# Side-chain replacements in a nanobody directed at a Tat pathway signal sequence domain protein

A surface rich in glycine, alanine and proline offers a binder few large side chains to grip and much exposed backbone to satisfy. This was the problem posed by the target, a Tat pathway signal sequence domain protein from Acetobacteraceae, where the site combined such loops with adjoining strands. All structures and binding outcomes described here came from computational prediction, not from measurement.

Target sequence: MSRLPPLTGLAVALAVALGLNPAAAQQAQFCDGSLVANSAYTNLVPGARGGAQVEYHVLFQNRHAGGQRLGVRVLDITPIGKISFARVQPGFTLTAGSQAKLIMATIQIPSPGAGAPGPAQFLQALKLECRLL

Starting nanobody (VHH) sequence: QVQLVESGGGLVQAGGSLRLSCAASGYNFSILSTGWFRQAPGKEREGVAAMNDFNGNTLYADSVKGRFTISRDKGKNTVYLQMDSLKPEDTATYYCAALVEYPSGWTTLQWGQGTQVTVSS

In silico complex, binder last:
């Protein structure tokens, strides 16, 4: 068992061991690392009725080590507070090594001051299932 | 707490132009997305333009495409709506809205107080 490097290296090594990537704090991994969300962001949607609509966009990459195509199914989005998601993406496929930017869900925010999850919280709430195709 | 303040509204004749401003102020926040909304008397509020503050992508309602332009000054936390070729139908209270993220990772939808735009024929 090798010893960890000096304090600076220890801090980086500890972050990696806890699944924290200093340069990729906004990233998330799914399906044992075979599917990676490289970025996520939110958009306000113009023309929405009554209030504001927010879209959650995610850039996924298929990083399956064996080079296989993935079939991805959205099992759930864990509720955050009283937020209900709509137009949830039911699933998608992604060829080996490729990326796709998808609108994964929307929410309707009916009133001023109402809250919503940020992109990082949204990624943590996604529950996905991957199948090799 | 973040506050959004609109300015630049007023009375203008049809075919004229106005530039609205939305300044954000507060402590320890990030703006994720900004939008302009409007509400005419007796109508529901509608989205007019939006900008993703991460990559600058913009979206417009069909009724304003080619006439309105959303832009920002990143250094001043200020978003603009340039409104050209104004029509009486554009008469409304215009609201700035932003998705604001705090260190907790939670976001809120913040709204400004609104600024009146009146376009006379």
């Amino acid at each position: 068992m090798s010893r960890l490097p000096p304090l600076t290296g220890l801090a980086v090594a500890l972050a990696v061991a806890l699944g924290l990537n200093p340069a990729a704090a906004q990233q998330a991994q799914f399906c044992d690392g075979s599917l990676v969300a490289n970025s996520a962001y939110t958009n306000l949607v113009p023309g929405a009725r009554g209030g504001a609509q927010v879209e959650y966009h995610v850039l996924f990459q298929n990083r399956h080590a064996g080079g296989q195509r993935l079939g991805v199914r959205v099992l759930d989005i864990t509720p955050i507070g009283k937020i209900s998601f709509a137009r949830v993406q039911p699933g998608f496929t992604l060829t080996a090594g490729s990326q796709a930017k998808l609108i994964m869900a929307t929410i309707q925010i009916p009133s001023p001051g109402a809250g919503a999850p940020g992109p990082a919280q949204f990624l943590q709430a996604l529950k996905l299932e991957c199948r090799l195709l | 707490q973040v506050q959004l303040v609109e300015s630049g509204g007023g009375l203008v004749q049809a075919g004229g132009s106005l530039r609205l401003s939305c300044a954000a102020s507060g402590y320890n926040f990030s703006i994720l997305s900004t939008g302009w909304f409007r509400q005419a008397p007796g109508k529901e509020r509608e989205g007019v333009a939006a900008m993703n503050d991460f990559n600058g992508n913009t979206l417009y309602a069909d009724s304003v495409k080619g006439r309105f332009t959303i832009s920002r000054d990143k250094g001043k936390n200020t978003v603009y709506l340039q409104m050209d070729s104004l029509k009486p139908e554009d008469t409304a209270t215009y609201y700035c809205a932003a998705l604001v993220e705090y260190p907790s990772g939670w976001t809120t939808l913040q709204w400004g107080q609104g600024t009146q735009v009146t376009v006379s024929s």

Residues were numbered sequentially along each chain, without an antibody numbering scheme. Each variant was made from the running best, initially the starting design, and compared with it.

In the starting model, the binder's CDR1 and CDR2 met the target strand from Tyr41 to Leu44, and its framework met the loop that followed. CDR3 reached target Leu44 and Val54 and ran alongside the stretch from Pro112 to Gln121.

## Ser33Leu

Relative to the running best, Ser33Leu greatly weakened the predicted association with the target. Ser33, in CDR1, had hydrogen-bonded to the backbone of target Leu44. A leucine side chain cannot make that bond and may have left a backbone group buried without a partner, although the variant had no reliable pose in which to check this.

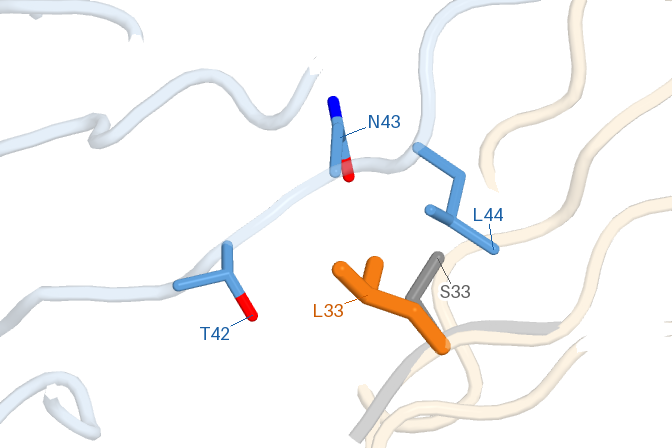
Ser33Leu overlaid on the earlier pose near target Thr42, Asn43 and Leu44, with the old side chain gray, the new one orange and target residues blue. Only one of the repeated predictions is pictured each time, with dashes for its possible hydrogen bonds; the text counts only contacts that most of the models share.

## Gly35Phe and Asn55Ser

With Gly35Phe and Asn55Ser, the modelled complex seemed far more loosely bound. Binder Gly35 (CDR1) had only grazed target Leu44, and Asn55 (CDR2) had only grazed target Tyr41. A rigid aromatic ring may have been too bulky at position 35, but the pose was uncertain and the replacements were not separated.

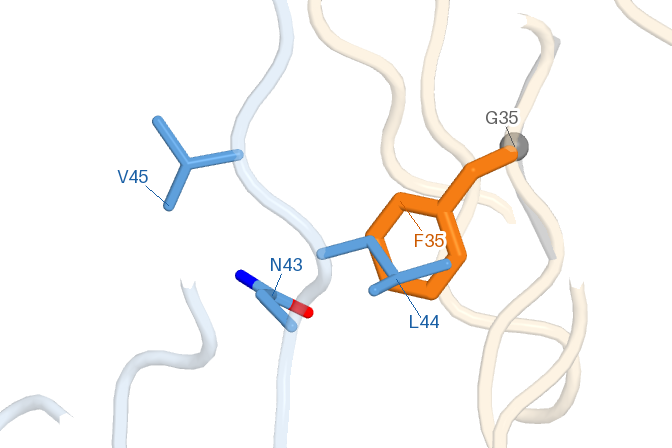
Gly35Phe overlaid on the earlier pose near target Asn43, Leu44 and Val45.

## Gly105Leu and Leu109Val

In complex with the target, the Gly105Leu and Leu109Val variant was predicted to bind less favorably than the running best. Within CDR3, Gly105 had lain at the edge of target Gly118 and Gln121, while Leu109 had packed against target Ile109 and paired its backbone with Gly113 and Ala114. No dependable pose emerged. Either valine's shorter reach or the added bulk at 105 could have been responsible.

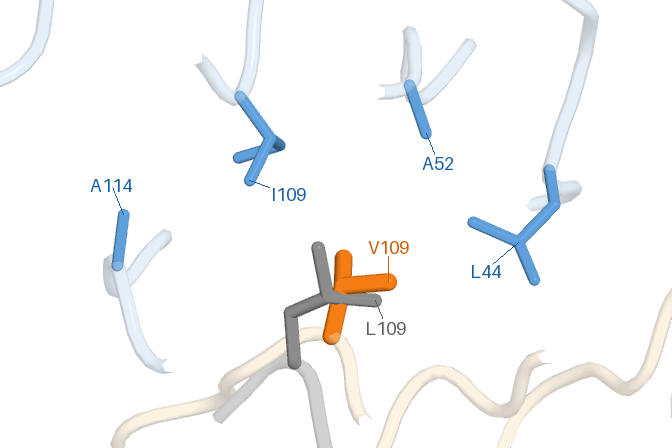
Leu109Val beside target Leu44, Ala52, Ile109 and Ala114.

## Thr108Lys

Thr108Lys probably left the binder holding the target about as tightly as before, according to the prediction. This CDR3 threonine had only brushed target Gly113, Ala114 and Gly115. Lysine rested against Gly113 but formed no salt bridge, suggesting that the side chain here mattered little. The replacement was not kept.

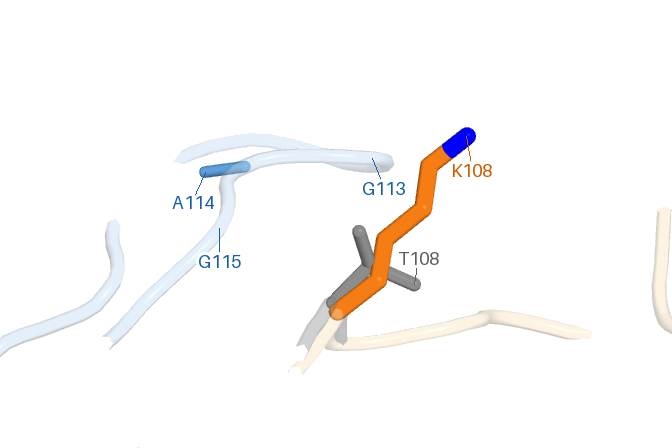
Thr108Lys beside target Gly113, Ala114 and Gly115.

## Leu32Met and Leu109Trp

The sequence containing Leu32Met and Leu109Trp was predicted to bind more loosely. Binder Leu32 (CDR1) had packed against target Pro119, and binder Leu109 against target Ile109. Both replacements remained hydrophobic, so shape was the likelier problem, though the model could not place the variant with confidence.

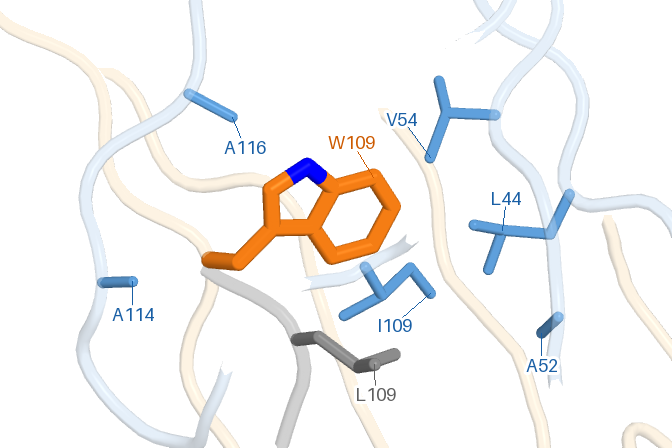
Leu109Trp among target Leu44, Ala52, Val54 and Ile109.

## Gly35Ser and Leu99Met

For Gly35Ser with Leu99Met, computed binding deteriorated versus the running best. Leu99, in CDR3, had packed against target Leu44 and Val54, and binder Gly35 also bordered Leu44. A more flexible methionine or a hydroxyl beside this nonpolar patch might have been unfavorable, but no trustworthy pose distinguished them.

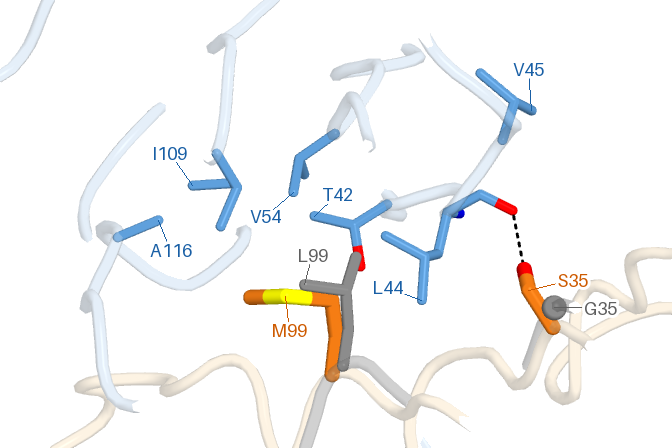
Leu99Met and Gly35Ser near target Leu44, Val45 and Val54.

## Thr107Asp

Relative to the running best, Thr107Asp weakened the predicted association. Thr107, in CDR3, had hydrogen-bonded to the backbone of target Ala116 through both its main chain and its side chain. The new pose was unresolved, but a carboxylate would plausibly be costly to bury against an uncharged loop of alanine, proline and glycine.

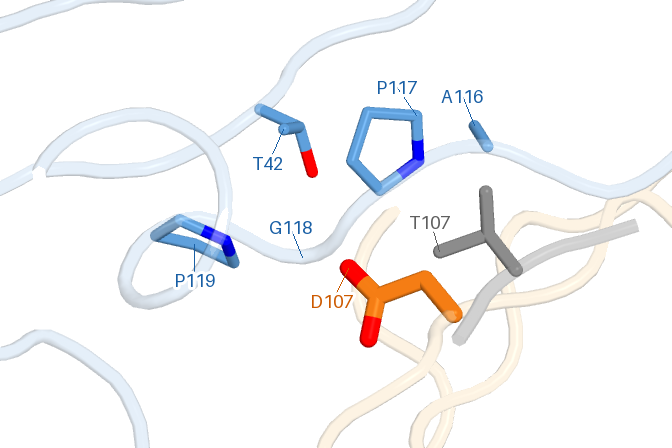
Thr107Asp beside target Ala116, Pro117 and Gly118.

## Leu99Thr

With Leu99Thr, the modelled complex seemed much more loosely bound and had no well-defined pose. Threonine is shorter and more polar than leucine and presumably could not reproduce its packing against target Leu44 and Val54. As a lone replacement, it showed that the prediction depended heavily on this side chain.

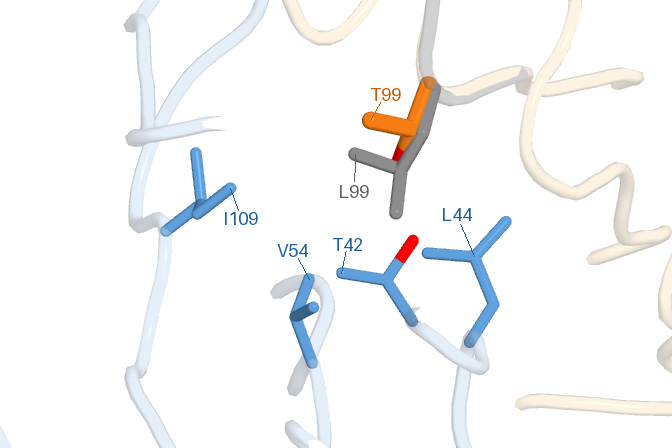
Leu99Thr overlaid on the earlier pose near target Leu44, Val54 and Ile109.

## Gly35Leu

The Gly35Leu variant was computed to bind about as favorably as the running best. Where glycine had scarcely reached target Leu44, leucine packed against both Leu44 and Pro46, but binder Ala50 lost its own contact with Leu44. The position thus had room for a side chain, yet gain and loss appeared to cancel. Glycine was retained.

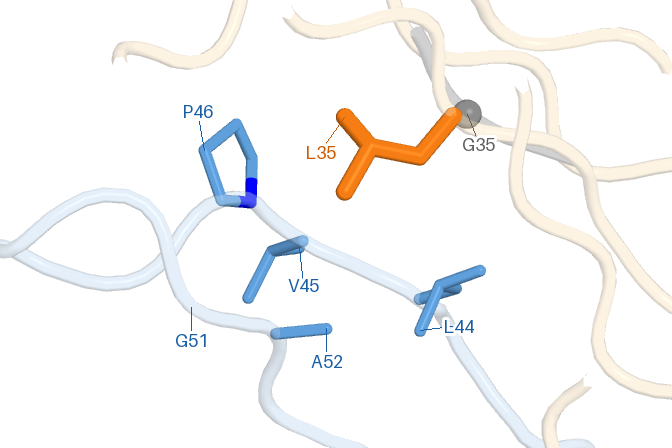
Gly35Leu beside target Leu44, Val45 and Pro46.

## Leu99Ile and Trp106Phe

Leu99Ile with Trp106Phe was expected to leave the binder holding the target far less tightly. Trp106, in CDR3, had lain against target Ile80, Gly115, Ala116, Pro117 and Gln121. Phenylalanine offered a smaller ring, and isoleucine moved the branch point of the side chain facing target Leu44 and Val54. The pose was unreliable, and neither replacement could be blamed alone.

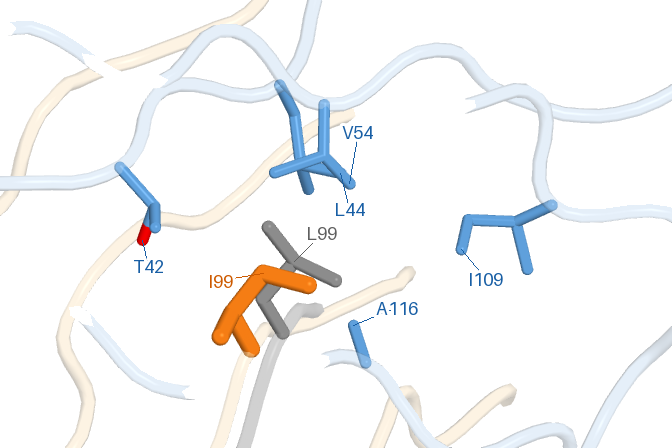
Leu99Ile near target Leu44, Val54 and Ile109.

## Gly105Arg and Leu109Thr

The sequence containing Gly105Arg and Leu109Thr was predicted to bind far more loosely. No credible pose was obtained. Threonine would have set a short, polar group against target Ile109, and arginine a long, charged one near target Gly118 and Gln121, so either could have contributed.

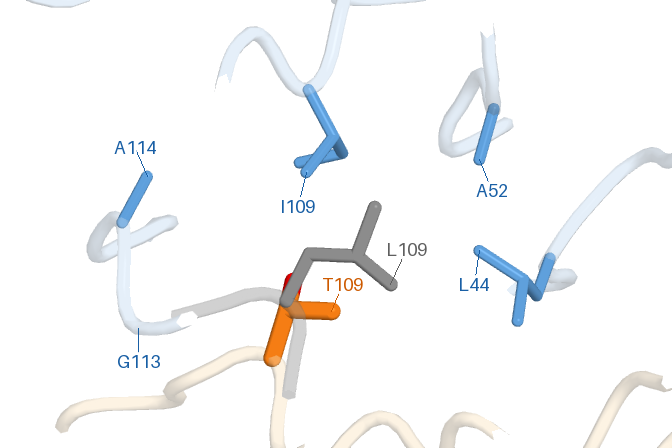
Leu109Thr near target Ile109, Gly113 and Ala114.

## Asn52Leu and Gly105Ile

For Asn52Leu with Gly105Ile, computed binding deteriorated sharply, and the pose was indeterminate. Asn52, in CDR2, had packed against target Tyr41 and hydrogen-bonded to Asn43 and the backbone of Thr42. Leucine is similar in size but lacks the amide needed for those bonds. Their loss was a plausible cause, confounded by the bulk added at binder position 105.

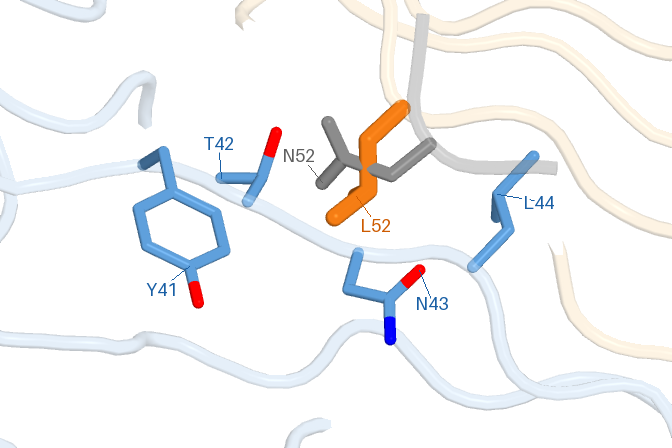
Asn52Leu beside target Tyr41, Thr42 and Asn43.

## Gly105Asn

Relative to the running best, Gly105Asn weakened the predicted association and gave no secure pose. Glycine's marginal contacts with target Gly118 and Gln121 did not explain this. Since every variant with a side chain here fared worse, CDR3 may have needed glycine's small size or conformational freedom.

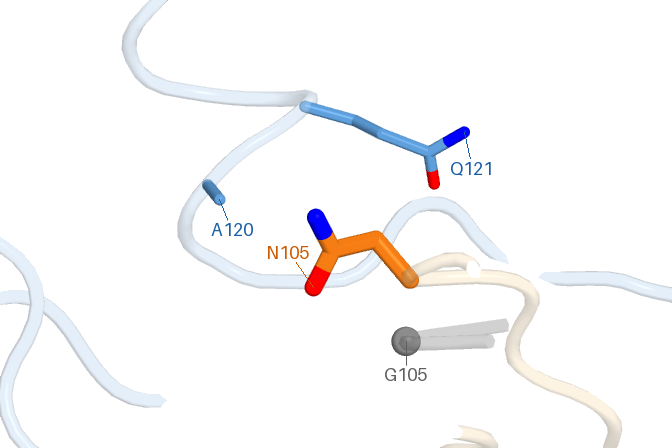
Gly105Asn near target Ala120 and Gln121.

## Leu32Thr and Leu99Asp

With Leu32Thr and Leu99Asp, the modelled complex seemed far more loosely bound. The leucines had covered target Pro119 and the Leu44–Val54 patch, respectively. Although no convincing pose was found, a charge against that nonpolar patch was a likely liability, consistent with the other results at position 99.

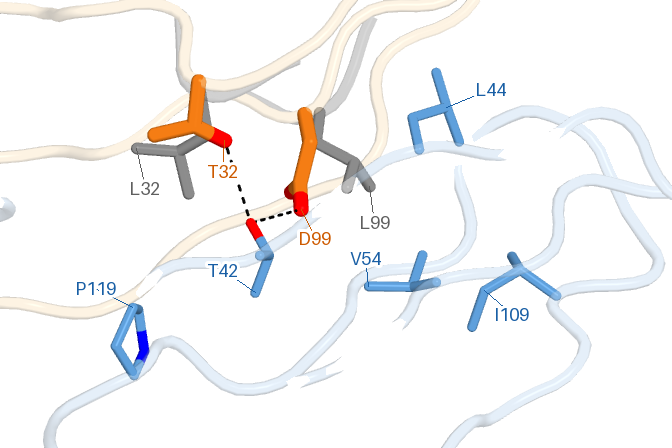
Leu99Asp and Leu32Thr with target Leu44, Val54 and Pro119.

## Leu59Arg and Thr107Ile

In complex with the target, the Leu59Arg and Thr107Ile variant was predicted to bind more favorably, and it became the running best. In CDR2, Arg59 preserved leucine's packing against target Pro46 and added a salt bridge to target Glu55. Ile107 gave up threonine's side-chain hydrogen bond but kept the backbone pairing with target Ala116 and packed along Ala116, Pro117 and Gly118.

Elsewhere, binder Gly47 gained a backbone bond to target Ala48, binder Phe54 met target Asn21 and Ala23, and binder Asn52 lost its bond to target Thr42. Both the ion pair and the nonpolar packing could have helped, but neither replacement was tested alone.

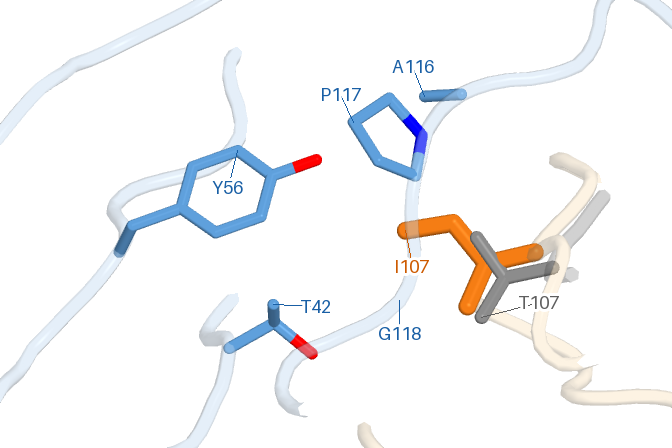
Thr107Ile beside target Ala116, Pro117 and Gly118.

## Gly35Pro and Ile107Leu

Gly35Pro with Ile107Leu was expected to leave the binder holding the target less tightly. Pro35 packed against target Leu44, while Leu107 kept isoleucine's contacts and also reached target Thr42. Binder Phe37 and Leu109 gained packing as well. However, binder Leu32 left target Pro119, and binder Gly47 lost its backbone bonds to target Gly47 and Ala48. The added packing may have come at the cost of a shifted fit, and neither replacement was kept.

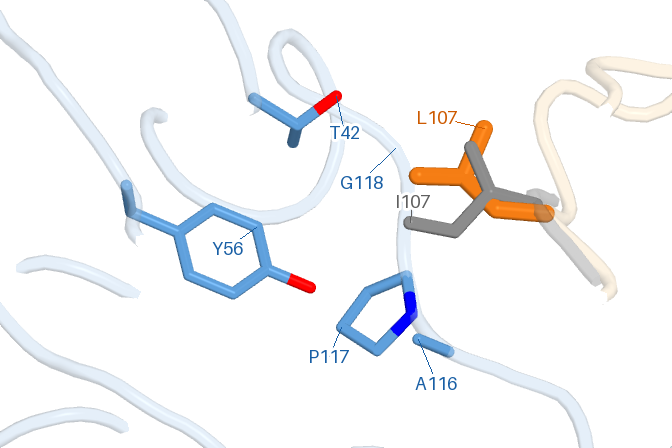
Ile107Leu beside target Thr42, Ala116, Pro117 and Gly118.

## Ser33Asn

The sequence containing Ser33Asn was predicted to bind more tightly and became the running best. Serine had touched target Asn43 and bonded to the Leu44 backbone. Asparagine instead hydrogen-bonded to both the backbone and side chain of target Thr42 and packed along Thr42, Asn43 and Leu44. Binder Asn52 regained its bond to Thr42, while binder Phe54 lost its recent contacts. Set against the result for the similarly sized leucine, this suggested that the strand favored a hydrogen-bonding partner here.

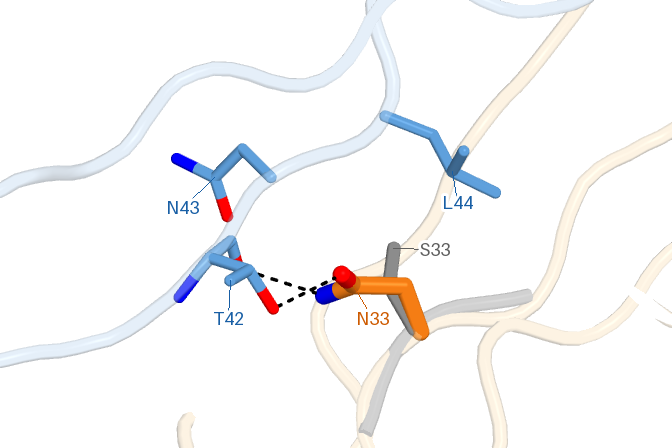
Ser33Asn beside target Thr42, Asn43 and Leu44.

## Thr34Val and Trp106Thr

For Thr34Val with Trp106Thr, computed binding improved over the running best, and both were carried forward. Val34, in CDR1, only skimmed target Leu44, as threonine had. Trp106 had been packing against target Gly115, Ala116 and Pro117, whereas Thr106 touched only Gly115. These contacts did not explain the gain, which could not be assigned to either replacement, but the large ring was evidently dispensable in this context.

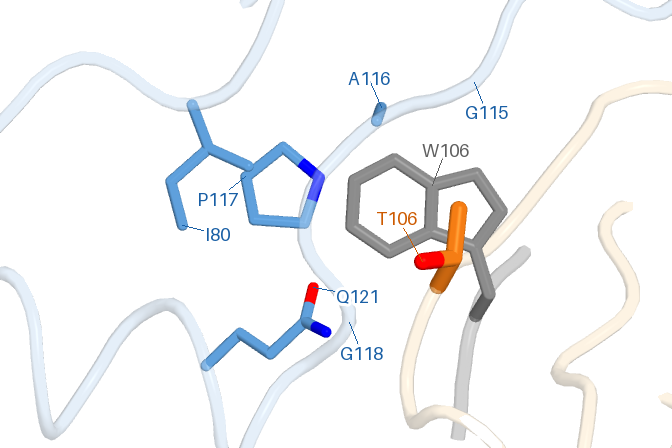
Trp106Thr near target Gly115, Ala116 and Pro117.

## The resulting design and the preferences of the site

The best design overall carried Ser33Asn, Thr34Val, Leu59Arg, Trp106Thr and Thr107Ile. It was predicted to bind far better than the starting design, with a confidently modelled interface.

Final sequence: QVQLVESGGGLVQAGGSLRLSCAASGYNFSILNVGWFRQAPGKEREGVAAMNDFNGNTRYADSVKGRFTISRDKGKNTVYLQMDSLKPEDTATYYCAALVEYPSGTITLQWGQGTQVTVSS

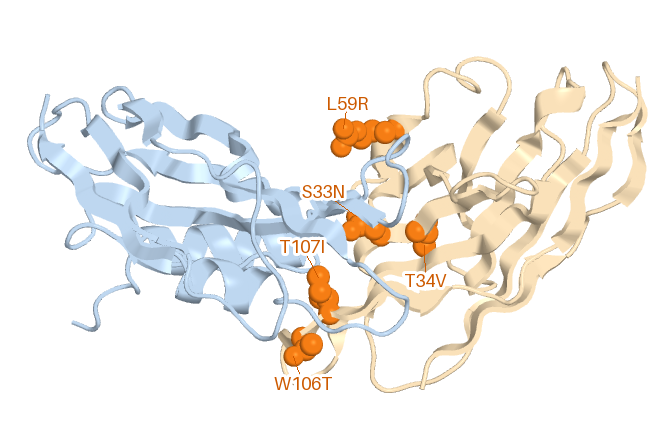
The final complex, with the target pale blue, the binder pale orange and side chains differing from the start shown as orange spheres.

The predictions favored amide side chains at binder positions 33 and 52, hydrogen-bonding to target Thr42 and Asn43. Among nonpolar contacts, they favored leucine at 99 against target Val54, with support from paired replacements for leucine at 109 against target Ile109 and at 32 against target Pro119. Isoleucine at 107, along target Ala116 to Gly118, and arginine at 59, opposite target Glu55, were favored as a pair.

Backbone pairing held the target's loops in the final model, through binder Gly105, Ile107 and Leu109 in CDR3 and Arg45 and Gly47 in the framework. Binder Glu46 added a salt bridge to target Arg49.

The predictions argued against leucine at 33, replacing Leu99, aspartate at 107 and giving up glycine at 105. Extra packing at 35 or 108 brought no predicted benefit. Overall, they favored hydrogen-bonding groups along the target's strand, closely fitting aliphatic side chains on its nonpolar patches, and undisturbed backbone pairing with its loops.